# Changing a minibinder against carboxyvinyl-carboxyphosphonate phosphorylmutase

The target is carboxyvinyl-carboxyphosphonate phosphorylmutase from Enterobacteriaceae, possibly just one domain of it. Its site comprises a beta strand and the neighbouring helices and loops. All structures and binding effects described here are predicted by computation; none is measured.

Target sequence: MMNFALLHQQDGPLLIANVWDVSSARTAQAAGYQAMGTSSAAIAATYGYDDGDGITFAELHHLLVRLRACCPLPLTVDMEYGYGESPEQIIDNLLTLAELGVAGANLEDSRVQQGKRMLRILLNLHHY

Starting 63-residue minibinder: RLLSILEERFNGRLEREFEEEEELPSGRVRRYRVRVYRDRNVNIYLIYADDDDDRVVVEFEVV

Predicted structure:
């Protein structure tokens, strides 16, 4: 499995696909993407949540386990505000992702501002 | 602050620190600071822009 940090340091563009289930992940792999990232909005829509609602960390974790088991692409995760009410919970969630072999995560302070939550796009998908 | 919380928890030595630049679609160049901490067999990269440290990218590298 190629290390996501090393992919980030390569010359040339890095192709990262947004995914929300195993089917979309396998499609991205077959299409030649080099990595995948979860889209919290797409996942929430797939689970039937209304506008503005989001999945729980337990729901996200279950999906990540399936993605790691079923697709070998490096995976980065949209963690929004960290899915925790305390600093320790947020950090525990991040370490859980590391144990799953997730390559990275995007985090934002609990005060959400549109347009600023997509730092991962600036670093990982600049050609996209 | 999220960045301070993450750095305190890792409580490891800073292994590396450097800057990166990225050209935005608008043509502007944005600078990012990268701090690398070690936790057991994992290098943890904290990546953030100096003018927007409310957003942090975390990357993991298994050593």

Initially, the binder's fourth strand and the preceding loop form backbone hydrogen bonds with target Ala103, Ala105, Leu107 and Asp109, while its helix rests against target Pro87 and Ile91. Each round changes the incumbent, the best binder so far.

1. Leucine 6 to isoleucine in the helix accompanies aspartate 39 to tryptophan in the second strand. Leu6 only grazes target Ile91, Leu94 and Leu107, and Asp39 grazes target Leu95. The variant ranks better and becomes the incumbent. Ile6 sits against target Ile91, and Trp39 covers target Leu95, Ala98 and Glu99. In the shifted pose, binder Arg9 and Arg40 form salt bridges with target Asp92 and Glu99, respectively. Burying more nonpolar helix surface probably helps, though this round cannot divide the credit.

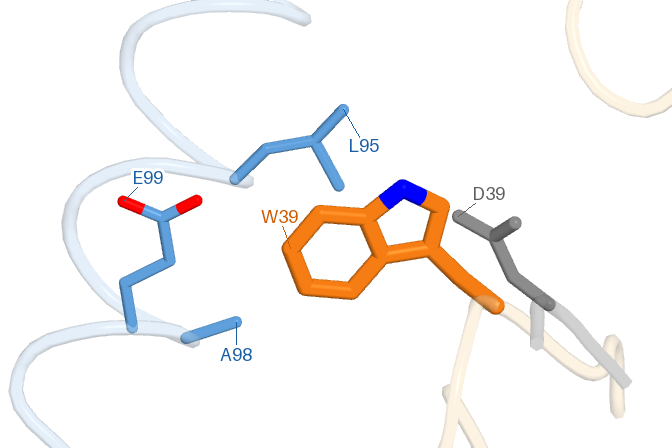
Aspartate 39 to tryptophan beside target Leu95, Ala98 and Glu99, with the old side chain gray, the new orange and target residues blue. Here and below, any dashes link polar atoms that lie close in one sampled model; the text counts only contacts that most of the models share.

2. Aspartate 54 to lysine comes with arginine 55 to glutamate. Loop residue Asp54 bonds to the backbone of the like-charged target Asp109, and Arg55 leans on target Glu108. The predicted effect is neutral, so the incumbent stays. Lys54 keeps the backbone bond, while Glu55 pairs with target Arg117 and touches Met118 but lies near Glu108. One repulsion may simply replace another.

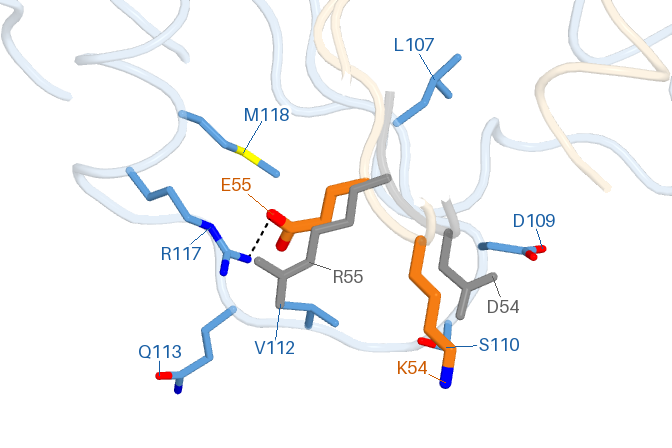
Aspartate 54 to lysine and arginine 55 to glutamate, near target Asp109, Arg117 and Met118.

3. Glutamate 20 to leucine, in the first strand, joins glutamate 61 to alanine. Glu20 has no lasting target contact, and Glu61 brushes target Met2. The design ranks about the same and is set aside. Leu20 reaches target Asn124, Leu125 and Tyr128, while Ala61 has no steady partner. Additional contacts evidently need not improve a prediction.

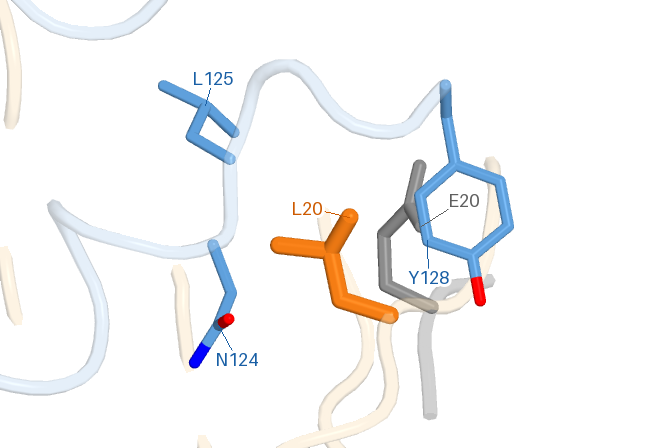
Glutamate 20 to leucine, with target Asn124, Leu125 and Tyr128.

4. Valine 58 to isoleucine enlarges a fourth-strand residue that touches target Ala105 and bonds to its backbone. Predicted binding is essentially unchanged, and valine stays. Ile58 preserves those contacts and adds target Leu94 and Leu107, suggesting room for either branched, nonpolar side chain.

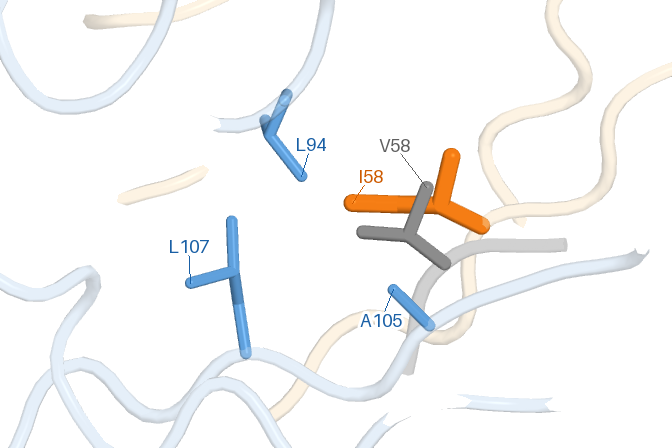
Valine 58 to isoleucine, among target Leu94, Ala105 and Leu107.

5. Valine 56 to isoleucine makes the same substitution where the strand pairs with the backbone of target Leu107. The modelled interaction gets stronger, and Ile56 is carried forward. The backbone bond persists, and a shift in pose brings binder Ile47 against target Leu125. The extra methyl group may improve how the binder seats, although Ile56's own contacts do not explain the gain.

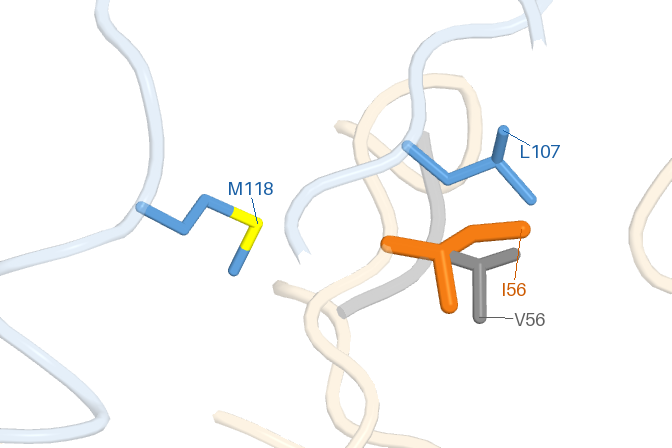
Valine 56 to isoleucine, beside target Leu107 and Met118.

6. Phenylalanine 60 to tyrosine adds a hydroxyl to a fourth-strand ring nestled among target Leu97, Ala98, Val102, Ala103 and Gly104. The variant ranks level with the incumbent, which remains. Tyr60 retains that packing and hydrogen-bonds to the backbone of target Leu94. The new bond may only repay the cost of stripping water from the hydroxyl.

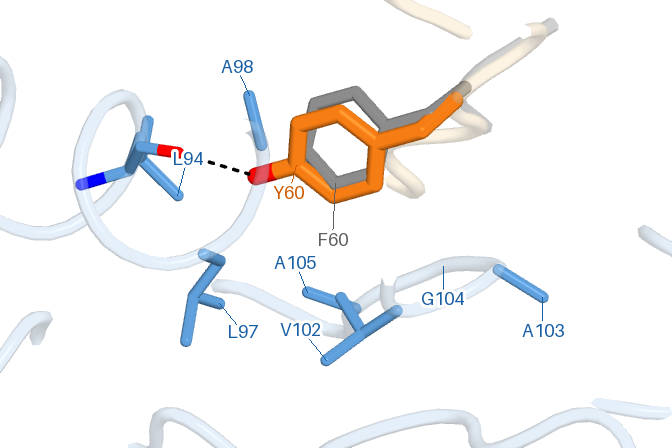
Phenylalanine 60 to tyrosine, with target Leu94, Leu97, Ala98 and Val102.

7. Isoleucine 5 to methionine is paired with isoleucine 56 to serine. Ile5 rests on target Pro87, and Ile56 bonds to target Leu107. This design is predicted to bind far worse and is dropped. Both contacts survive, and Ser56 adds a bond to the Leu107 backbone, but binder Arg9, Trp39 and Ile47 lose target Asp92, Ala98 and Leu125, respectively. A small polar residue may support the strand poorly, though methionine could share the blame.

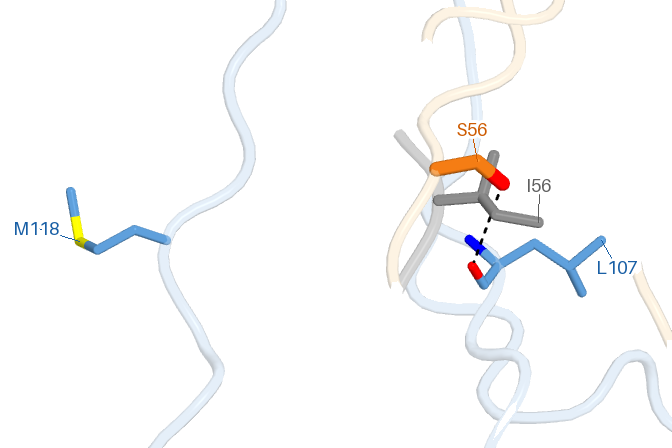
Isoleucine 56 to serine, beside target Leu107 and Met118.

8. Arginine 55 to isoleucine accompanies isoleucine 56 to alanine. Arg55 skims target Leu107, Glu108 and Val112, while Ile56 pairs with Leu107. The predicted effect is negative, and neither change is kept. Ile55 only brushes Leu107 and Ala56 keeps the backbone bond, but binder Leu2 loses its packing against target Ile90 and Asp109, and binder Ile47 leaves target Leu125. Lost bulk at position 56 is again a plausible cause.

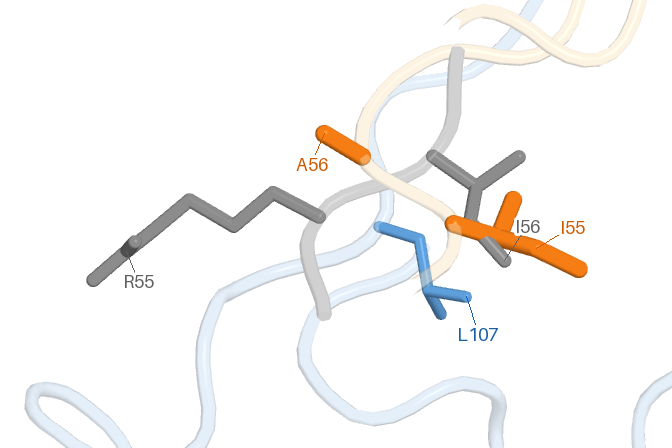
Arginine 55 to isoleucine and isoleucine 56 to alanine near target Leu107, with the old binder overlaid on the new pose.

9. Arginine 9 to leucine comes with aspartate 53 to tryptophan. Arg9 lies against target Ile91 and forms a salt bridge with Asp92; loop residue Asp53 has no steady partner. The variant ranks worse and is discarded. Leu9 touches target Pro87, Glu88 and Ile91, Trp53 finds no lasting contact, and binder Leu2 loses its hold on target Asp109. Nonpolar packing may not replace the salt bridge, although the tryptophan's effect cannot be separated.

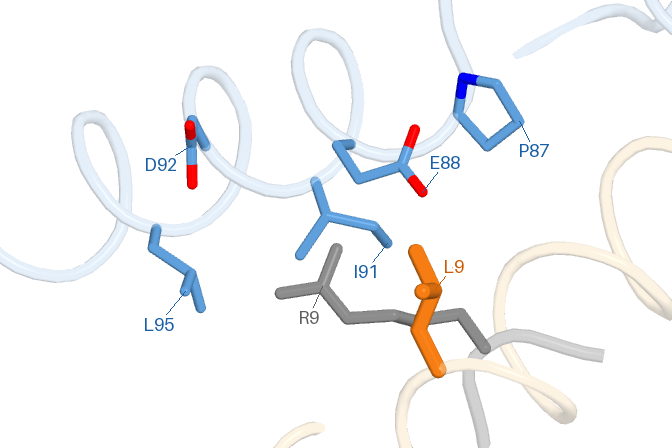
Arginine 9 to leucine, facing target Pro87, Glu88, Ile91 and Asp92.

10. Tryptophan 39 to aspartate replaces the ring lying across target Leu95, Ala98 and Glu99. This is predicted to weaken binding, so tryptophan stays. Asp39 reaches only Leu95, and binder Arg9 and Phe60 lose target Asp92 and Val102, respectively. The reversal isolates a contribution from Trp39, whose broad ring probably covers this helix better than a short, charged side chain can.

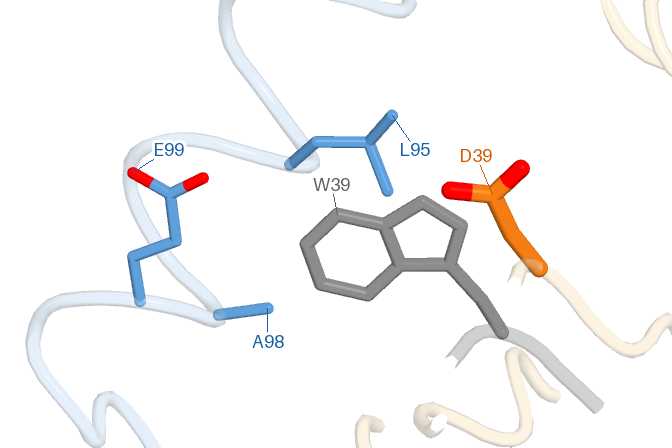
Tryptophan 39 to aspartate, against target Leu95, Ala98 and Glu99.

11. Isoleucine 44 to glycine, in the third strand, joins arginine 55 to lysine. Ile44 lightly touches target Leu95, as Arg55 does target Leu107, Glu108 and Val112. The design ranks far worse and is dropped. No reliable pose emerges, so new contacts cannot be read. Glycine removes a nonpolar side chain and loosens the backbone, which might destabilize the binder's sheet, but lysine is not ruled out.

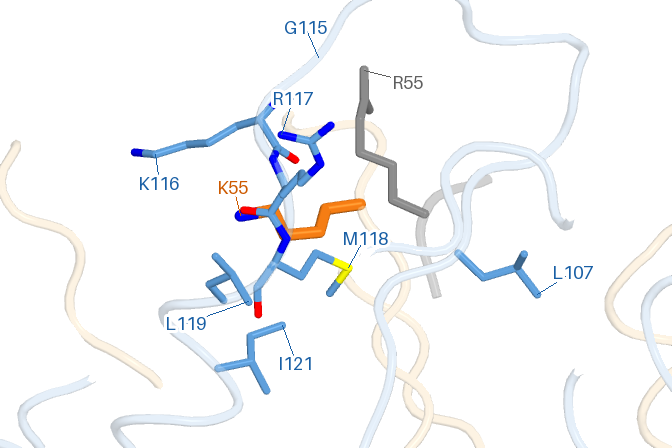
Arginine 55 to lysine near target Leu107, Arg117 and Met118, with the variant overlaid on the earlier pose.

12. Arginine 1 to serine and aspartate 54 to serine both lie near target Asp109. Arg1 grazes it, while Asp54 presses against it and bonds to its backbone. The pair is predicted to strengthen binding and enters the incumbent. Ser54 keeps the bond, Ser1 skims target Asp109, Arg111 and His126, and binder Phe10 meets target Leu95. Removing a repulsion without adding another, unlike round 2, may explain the gain, though Ser1 could contribute.

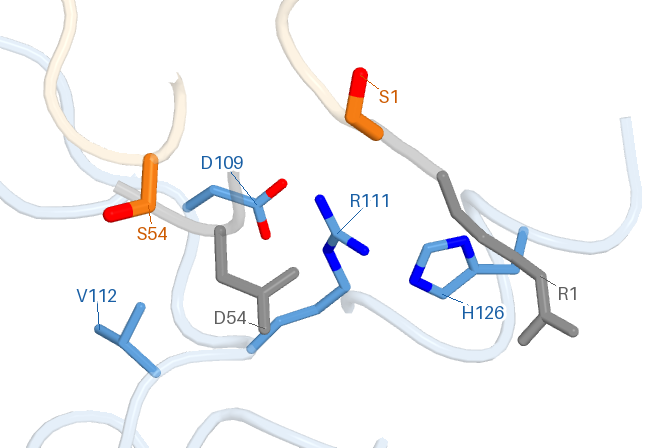
Arginine 1 to serine and aspartate 54 to serine, with target Asp109, Arg111, Val112 and His126.

13. Isoleucine 5 to alanine accompanies phenylalanine 18 to tyrosine. Ile5 contacts target Pro87 and Leu125, whereas first-strand Phe18 has no stable target contact. The predicted effect is positive, and both changes are kept. Ala5 merely brushes target Pro87 and Ile91, Tyr18 still lacks a partner, and binder Arg55 loses a salt bridge to target Glu108. The contacts do not explain this improvement.

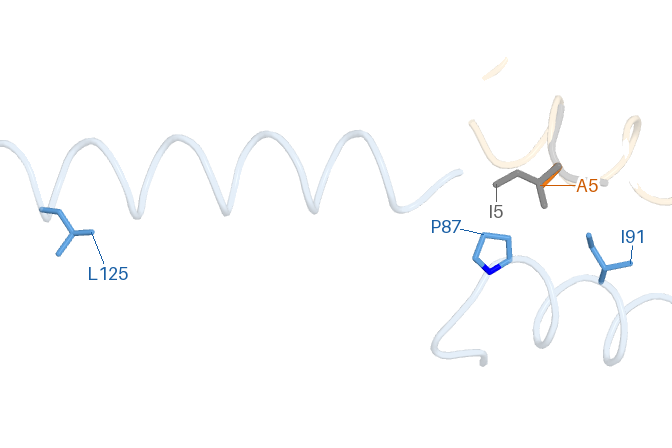
Isoleucine 5 to alanine, near target Pro87, Ile91 and Leu125.

14. Glutamate 8 to arginine is combined with phenylalanine 60 to tyrosine. Helix residue Glu8 has no steady partner, while Phe60 sits among target Leu94, Ala98 and Val102 through Gly104. The modelled interaction is about as strong as before, and the incumbent stands. Arg8 forms a salt bridge with target Glu88 and Tyr60 bonds to the Leu94 backbone, but binder Phe10 leaves target Leu95. Gains and losses may cancel.

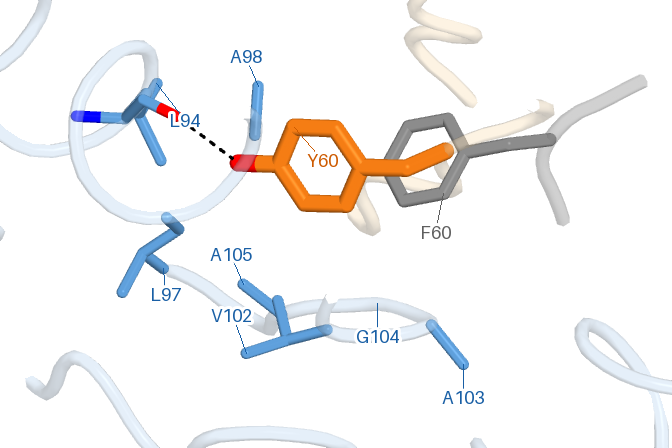
Phenylalanine 60 to tyrosine, among target Leu94, Ala98, Val102 and Ala103.

15. Arginine 55 to aspartate comes with isoleucine 56 to valine. Arg55 grazes target Leu107 and Glu108, and Ile56 pairs with Leu107. The modelled interaction gets much weaker, so both are discarded. Val56 keeps the backbone bond, but Asp55 puts negative charge beside Glu108, without the bridge to target Arg117 that glutamate makes in round 2. Uncompensated repulsion probably compounds the reversal of round 5.

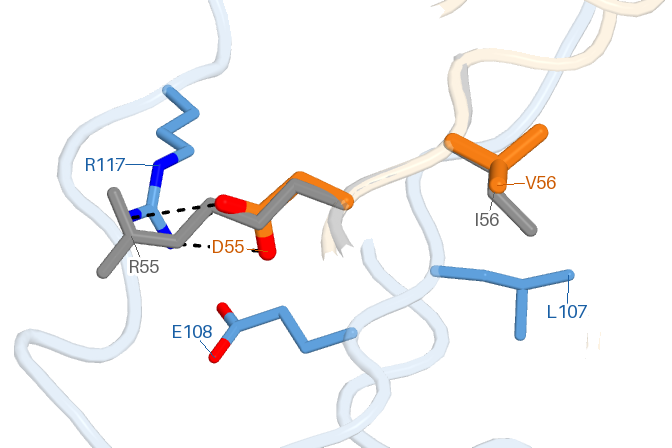
Arginine 55 to aspartate and isoleucine 56 to valine near target Leu107, Glu108 and Arg117, with the old binder overlaid on the new pose.

16. Glutamate 59 to glutamine neutralizes a fourth-strand residue in light contact with target Phe4, Ala103 and Gly104. The variant ranks about the same and is not adopted. Gln59 adds only glancing contacts with target Ala5 and His8, suggesting that this charge matters little.

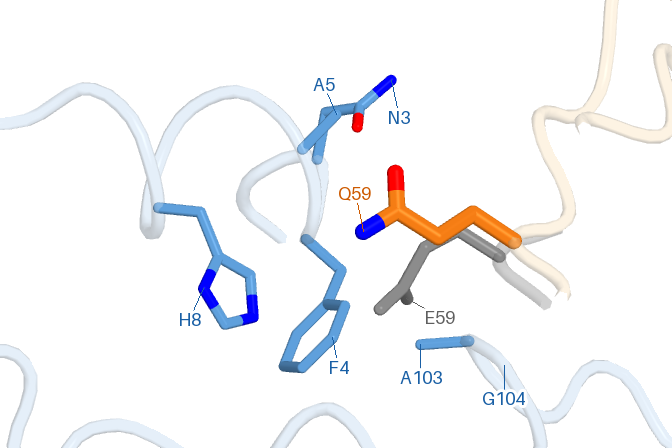
Glutamate 59 to glutamine, with target Phe4, Ala5, His8, Ala103 and Gly104.

17. Valine 58 to glutamine joins glutamate 61 to glutamine. Val58 touches target Leu94 and bonds to the backbone of Ala105, while Glu61 brushes target Asn3. The design is predicted to bind far worse, leaving the incumbent in place. The binder adopts a different pose, with Gln58 lacking steady contact and Gln61 grazing target Leu14 and Ile16. Since position 61 accepts alanine in round 3, the likelier cause is a polar amide in position 58's nonpolar surroundings.

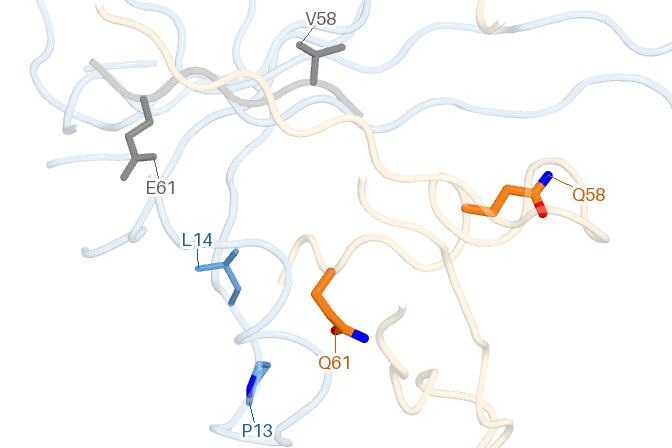
Valine 58 to glutamine and glutamate 61 to glutamine near target Pro13 and Leu14, with the old binder overlaid on the new pose.

The best design overall comes from round 13 and carries Ser1, Ala5, Ile6, Tyr18, Trp39, Ser54 and Ile56. It ranks far better than the start, with a confidently predicted interface.

Final sequence: SLLSAIEERFNGRLEREYEEEEELPSGRVRRYRVRVYRWRNVNIYLIYADDDDSRIVVEFEVV

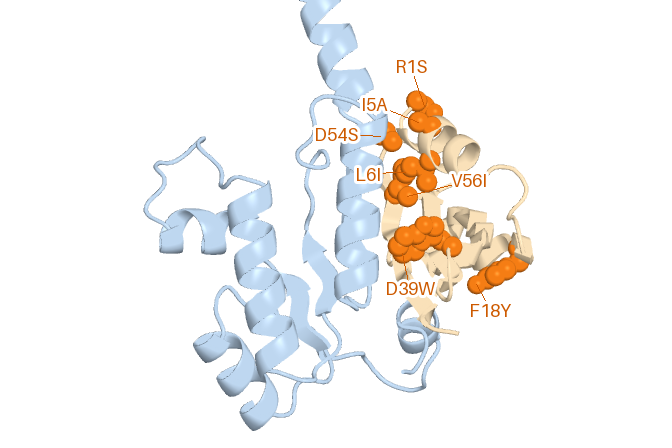
The final complex, with the target pale blue, the binder pale orange and side chains that differ from the start as orange spheres.

The predictions favor a binder that pairs with the target's strand and covers the adjacent helix. Binder positions 54, 56, 58 and 60 supply backbone bonds to target Asp109, Leu107, Ala105 and Ala103. Isoleucine is preferred at 56, valine or isoleucine suits 58, and phenylalanine or tyrosine suits 60. Serine is favored at 54, though tested only alongside Ser1. Over the target helix, the clearest preference is tryptophan at 39, accompanied by nonpolar binder Leu2, Ile6 and Phe10 and by salt bridges from binder Arg9 and Arg40 to target Asp92 and Glu99.

The predictions disfavor aspartate at 39 and, on the less certain evidence of paired changes, small residues at 56, glutamine at 58, aspartate at 55, glycine at 44 and leucine at 9. Extra contacts from positions 8, 20 and 59 bring no evident predicted gain.